Editing a nanobody against RusA

The target is the crossover junction endodeoxyribonuclease RusA from Gammaproteobacteria.

Target sequence: MYRLVLPFPPSNNTYYRHVDNKVVLSKKGRLYKADVAKVLESYGYARLMIDKPVICRLELYRPDKKKKWDSDNYFKGVYDSLSHAGFWVDDHLVVESQARKMEPDGLGRVVVNVDYDMGNTF

Starting nanobody, numbered sequentially along the chain: QVQLVESGGGLVQAGDSLRLSCAASGRTSILNKMAWFRQAPGKEREFVAAIELFEGNTYYADSVRGRFTISKDNAKNTVNLRMNSLKSEDTAIYYCAAGLAGIIDIRTLESKMDYWGQGTQVTVSS

Every verdict on binding here comes from a prediction, with structures and outcomes alike computed rather than measured.

(1) The first variant makes two edits in the binder's CDR3, L to E at position 100 and A to R at position 101. L100 lies against target K38 and V39, while A101 touches target Y43 and makes a backbone hydrogen bond to target S42. The pair is a predicted loss against the starting design. No reliable pose emerges, perhaps because this partly nonpolar stretch of helix accommodates two new charges poorly.

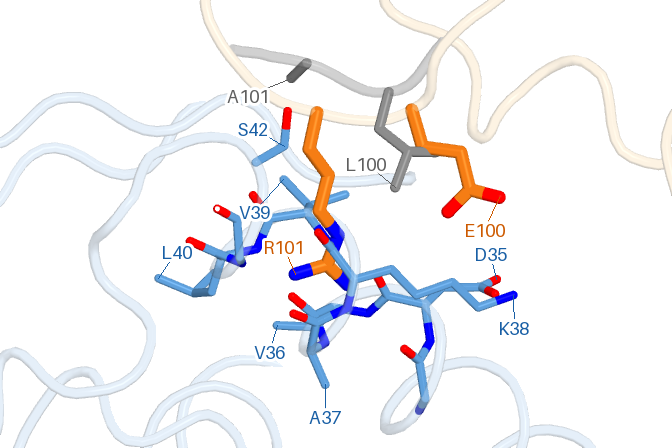
L to E at position 100 and A to R at position 101, overlaid on the earlier pose near target K38, V39 and S42, with old side chains gray, new ones orange and target residues blue. Each close-up shows one of several predicted models, with close polar atoms joined by dashes; only those that persist from model to model count as bonds in the text.

(2) R to N at position 27, in CDR1, comes with L to G at position 100. R27 forms a salt bridge with target D35, and L100 covers target K38 and V39. This variant scores below the start. Its placement is uncertain, and losing either the charge pair or the leucine's packing could be responsible.

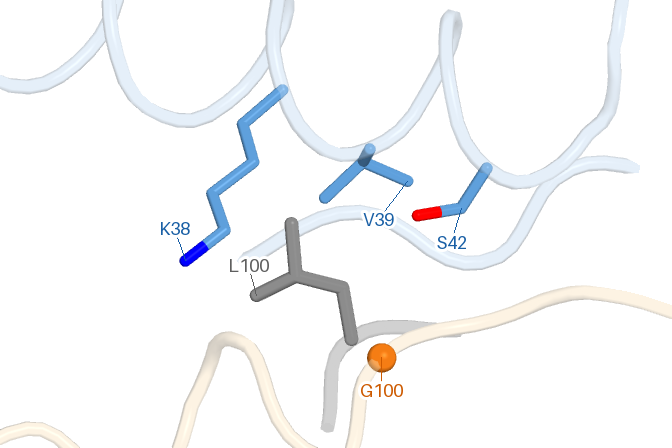
L to G at position 100, beside target K38, V39 and S42.

(3) The single edit is I to R at position 30, where the CDR1 isoleucine rests on target P7 and D35. It is predicted to impair binding. The nanobody has no well-defined pose, which suggests that a long, charged side chain fits badly here despite the nearby aspartate.

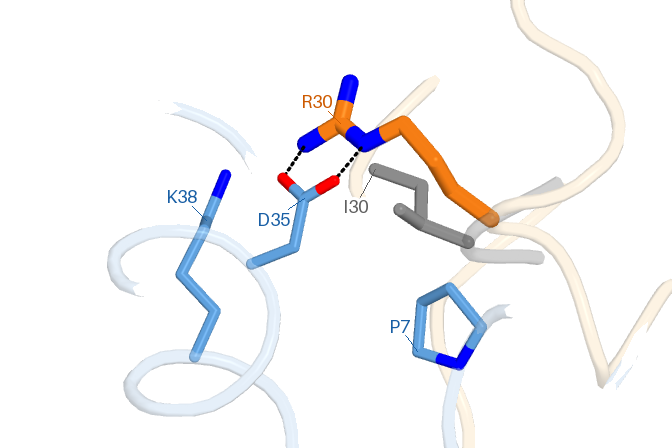
I to R at position 30, with target P7, D35 and K38.

(4) I to Y at position 30 is paired with L to Y at position 53, in CDR2. I30 contacts target P7 and D35, whereas L53 only grazes target L107. The edits are predicted to be tolerated, without advantage, and are not kept. Y30 holds the same partners and Y53 settles against L107, so there appears to be room for both rings but little reward.

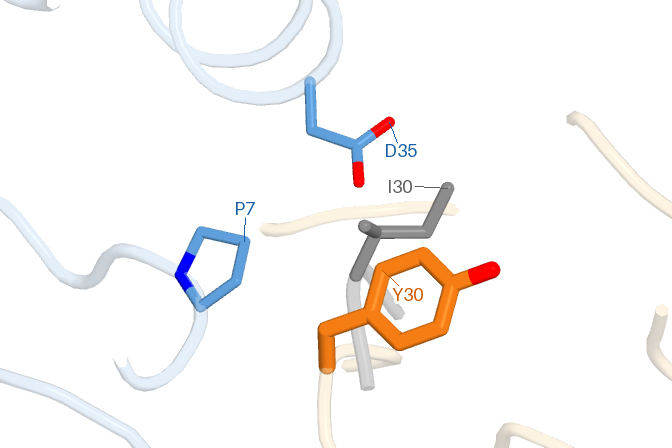
I to Y at position 30, next to target P7 and D35.

(5) I to A at position 30 shortens the side chain that meets target P7 and D35. The variant ranks about level with the start, which remains the best design so far. A30 touches only P7, binder A101 loses target Y43, and binder D114 gains a salt bridge to target K38. Either bulk at position 30 matters little or these changes offset one another.

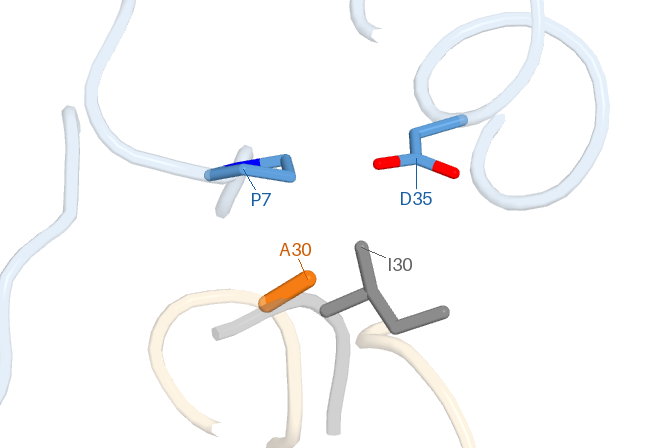
I to A at position 30, with target P7 and D35.

(6) Within CDR2, L to V at position 53 accompanies F to Y at position 54. L53 brushes target L107, and F54 lies across target V5, L107 and R109. Predicted binding is essentially unchanged, so the start stays. Y54 retains all three contacts, probably because the aromatic ring is preserved, and V53 meets L107. Elsewhere, binder L100 trades target V39 for S42, and binder R27 approaches the like charge of target K38.

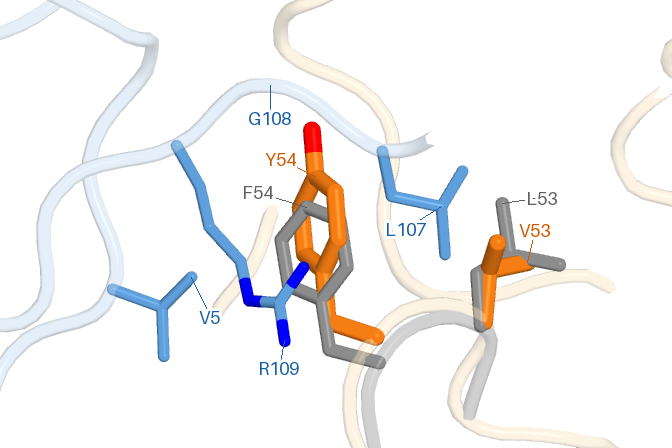
L to V at position 53 and F to Y at position 54, near target V5, L107 and R109.

(7) N to Q at position 32 adds one methylene to a CDR1 residue that has no consistent contact with the target. The result is a large predicted gain, and this becomes the best design so far. Q32 hydrogen-bonds to the backbone of target V5 and to target Y43, and packs against both. The extra length seems to let the amide bridge a strand and a helix that asparagine cannot reach. Binder I30 loses target P7, while target S42 gains packing from binder A101 and a hydrogen bond from binder D114.

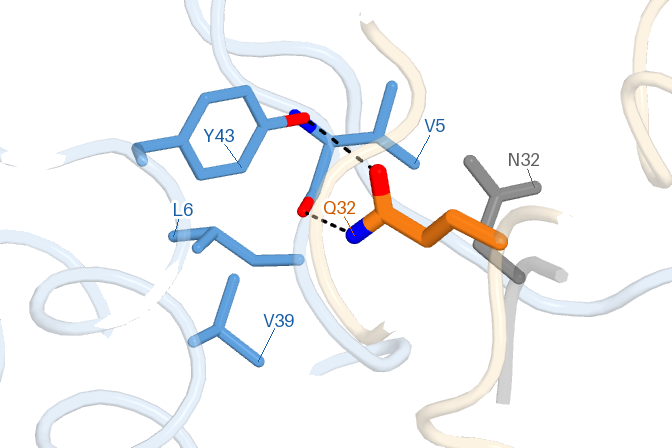
N to Q at position 32, among target V5, L6, V39 and Y43.

(8) This variant combines Q to L at position 32 with F to I at position 54. Q32 links target V5 and Y43, and F54 covers target V5, L107 and R109. It ranks far lower than the best design so far. L32 keeps only packing on V5, and I54 no longer reaches that residue. The pose shifts, separating binder I30 from target D35 and binder A101 from target S42. Both the missing amide and the missing ring are plausible causes.

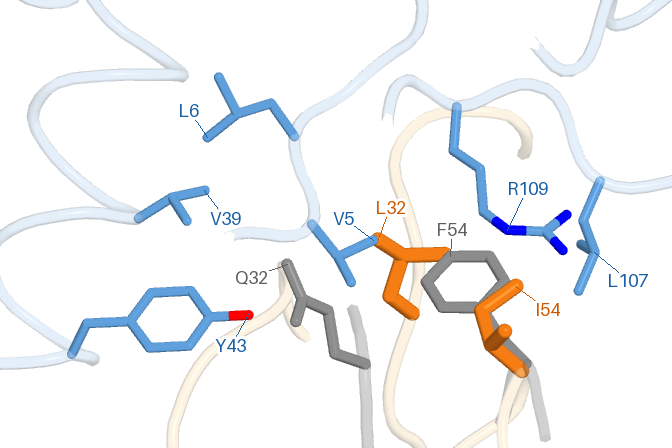
Q to L at position 32 and F to I at position 54, with target V5, Y43, L107 and R109.

(9) F to M at position 54 is made alongside I to V at position 103, in CDR3. F54 sits on target V5, L107 and R109, and I103 touches target Y43. Together they are predicted to be very damaging. M54 keeps the same three neighbours, but V103 has no lasting contact. The cost may lie in the lost Y43 packing, in a flexible chain replacing a flat ring, or in both.

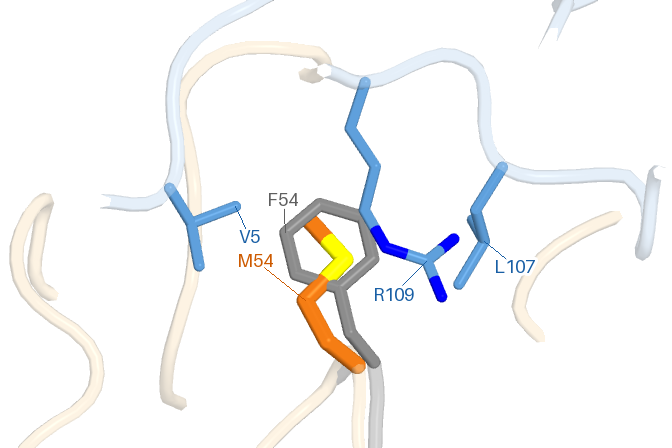
F to M at position 54, against target V5, L107 and R109.

(10) CDR3 receives G to I at position 102 and S to A at position 111. G102 hardly reaches target Y43, and S111 has no stable target partner. The variant scores above the best design so far, and both edits are carried forward. I102 now packs against Y43, although binder I103 loses that contact and binder A101 loses its hydrogen bond to target S42. Since A111 stays out of the interface, the added nonpolar surface at 102 is the likelier cause, though no variant isolates it.

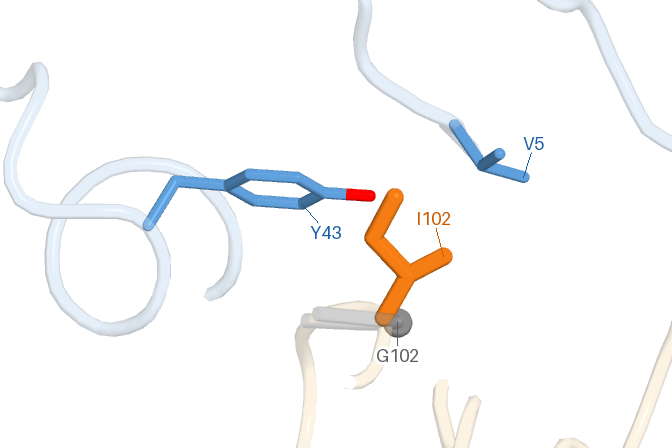
G to I at position 102, near target V5 and Y43.

(11) In CDR1, I to K at position 30 joins Q to L at position 32. I30 now contacts target D35, and Q32 hydrogen-bonds to target V5 and Y43. A large predicted loss follows. There is no dependable pose to inspect, but leucine cannot make the glutamine's hydrogen bonds, and lysine may share the difficulty arginine has at position 30.

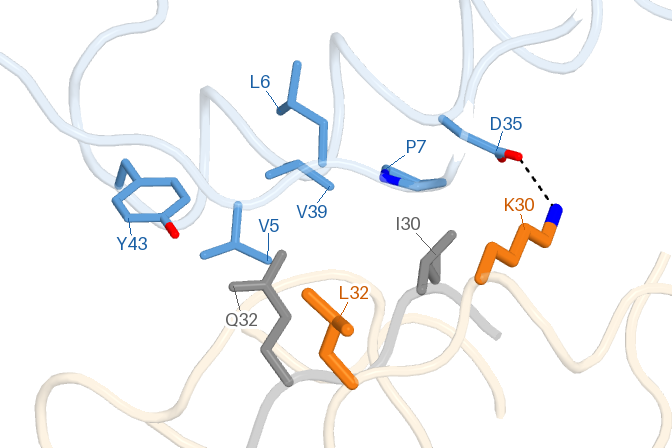
I to K at position 30 and Q to L at position 32, with target V5, P7, D35 and Y43.

(12) A to P at position 101 is coupled with I to G at position 102. A101 lies against target S42 and Y43, and I102 also touches Y43. This scores far below the best design so far. P101 contacts target V39 and Y43 and recovers the backbone hydrogen bond to S42, but G102 makes no steady contact. Binder Q32 also loses its packing on Y43, and binder L100 its packing on V39. Reduced cover of Y43 may explain the drop, as may proline's constraint on the loop.

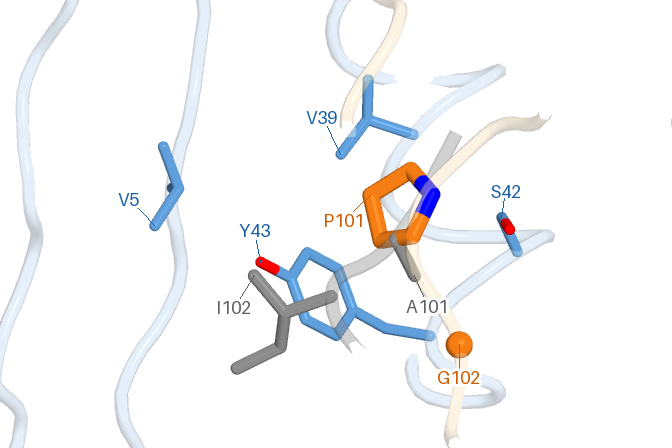
A to P at position 101 and I to G at position 102, beside target V39, S42 and Y43.

(13) L to F at position 100 enlarges the side chain resting on target K38 and V39. The variant ranks lower. F100 keeps both partners and adds target S42, so the contacts alone do not explain the outcome. Possibly leucine's shape matches the helix surface better than a rigid ring does.

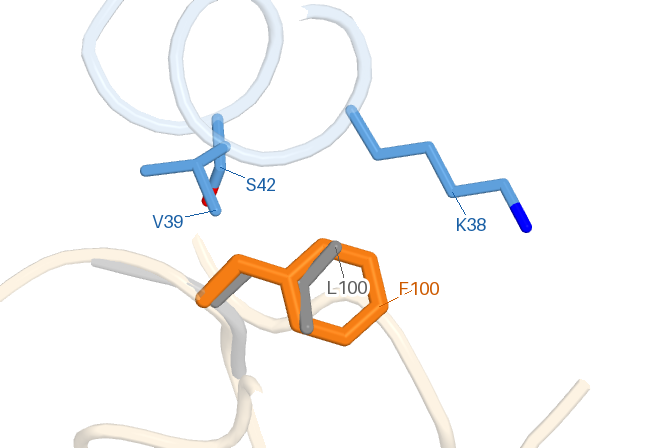
L to F at position 100, with target K38, V39 and S42.

(14) The edits are S to M at position 29, in CDR1, and D to Y at position 114, in CDR3. S29 has no regular target contact, while D114 hydrogen-bonds to target S42. The combination is predicted to improve binding and becomes the best design so far. M29 reaches target P7, Y114 lies against target K38, and binder I102 gains a backbone hydrogen bond to target Y43. Both new side chains offer more nonpolar surface, which probably helps, but their contributions cannot be separated.

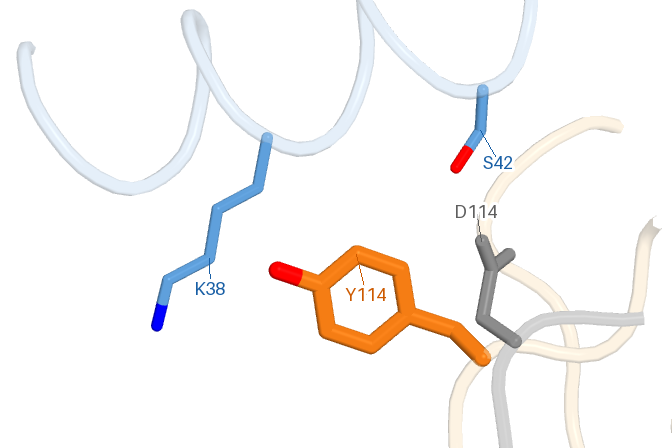
D to Y at position 114, near target K38 and S42.

(15) L to F at position 53 and F to A at position 54 move the ring back by one residue. L53 skims target L107, while F54 spans target V5, L107 and R109. The exchange is predicted to impair binding severely. Both new residues make only glancing contact, suggesting that a ring at 53 cannot stand in for one at 54. Binder M29 also loses target P7, and target Y43 loses its packing with binder Q32 and its hydrogen bond with binder I102.

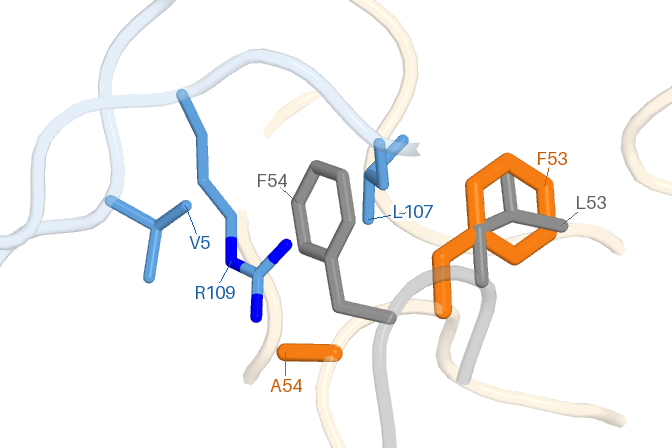
L to F at position 53 and F to A at position 54, with target V5, L107 and R109.

(16) I to E at position 30 is tested with F to M at position 54. In the best design so far, I30 touches target D35 and V39, and F54 touches target V5, L107 and R109. The predicted loss is large, and the model settles on no clear pose. Repulsion between E30 and D35 is a reasonable guess, though the ring at 54 is gone too.

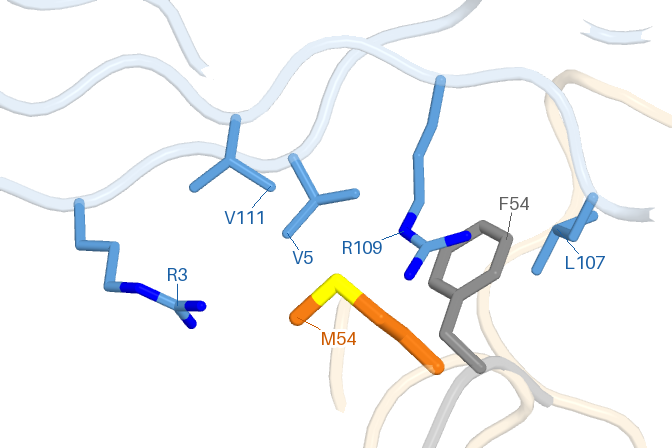
F to M at position 54, among target R3, V5, L107, R109 and V111.

(17) L to P at position 53 alters a residue in only marginal contact with target L107. The variant ranks far lower. P53 is just as marginal, yet in CDR3, I102 loses both its interactions with target Y43, and Y114 leaves target K38. Because tyrosine and valine are tolerated at 53 in earlier pairs, proline's restricted backbone may be reshaping CDR2 and changing how the nanobody sits.

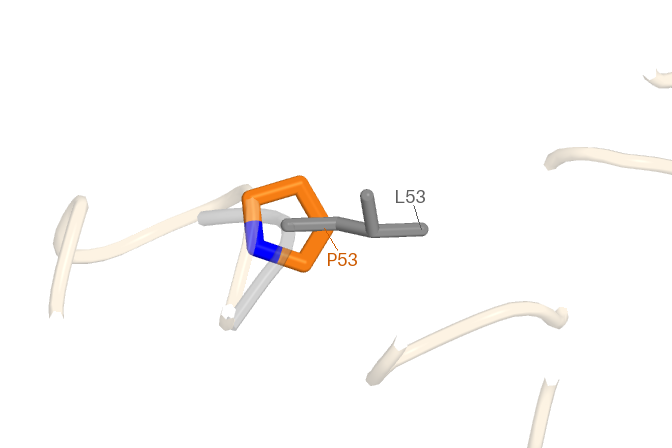
L to P at position 53, with no target residue near enough to be drawn.

(18) L to M at position 53 goes with F to R at position 54. L53 lies at the fringe of target L107, and F54 rests on target V5, L107 and R109. These edits are predicted to be highly damaging. No trustworthy pose results, plausibly because arginine brings a positive charge onto two nonpolar residues and close to R109, although a contribution from M53 cannot be excluded.

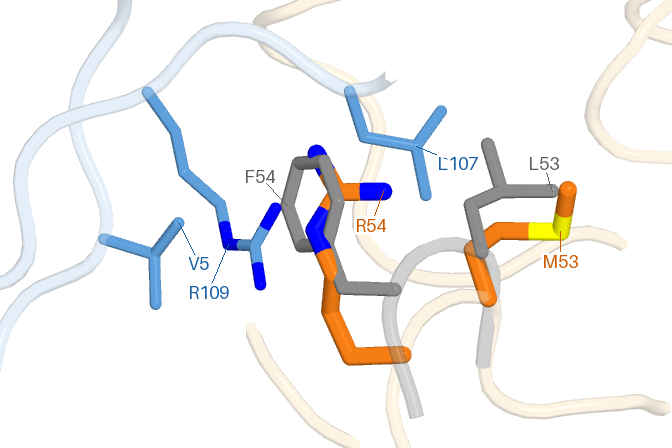
L to M at position 53 and F to R at position 54, beside target V5, L107 and R109.

The best design overall is variant 14, which ranks far higher than the start and has a confidently predicted interface. It carries S to M at position 29, N to Q at position 32, G to I at position 102, S to A at position 111 and D to Y at position 114.

Final sequence: QVQLVESGGGLVQAGDSLRLSCAASGRTMILQKMAWFRQAPGKEREFVAAIELFEGNTYYADSVRGRFTISKDNAKNTVNLRMNSLKSEDTAIYYCAAGLAIIIDIRTLEAKMYYWGQGTQVTVSS

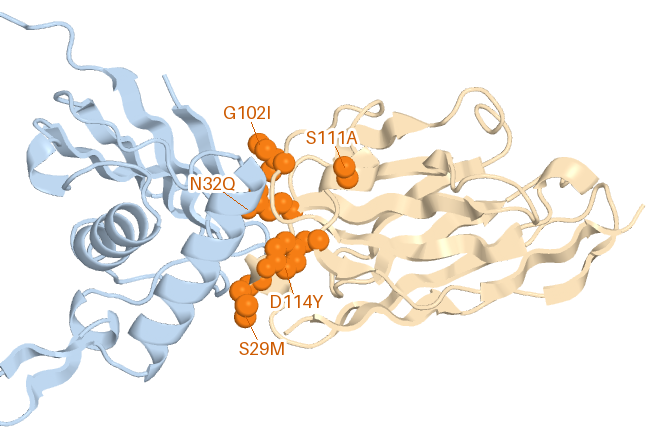
The whole final complex, with the target pale blue, the binder pale orange and the side chains that differ from the start as orange spheres.

Against this target, the predictions most clearly favor glutamine at binder position 32, where it hydrogen-bonds to both target Y43 and the backbone of target V5. They also favor an aromatic ring at 54, phenylalanine or tyrosine, over target V5, L107 and R109. Along the target helix, the preferred arrangement has binder R27 paired with D35, an uncharged residue at 30, leucine at 100 on K38 and V39, and alanine at 101 on S42 and Y43. Further packing from binder I102 on target Y43, M29 on target P7 and Y114 on target K38 appears useful, though that evidence comes from paired edits.

Single edits argue against arginine at 30, proline at 53 and phenylalanine at 100. Paired edits argue, less directly, against other charges at 30, charges at 100 and 101, leucine at 32, proline at 101, and any loss of the ring at 54.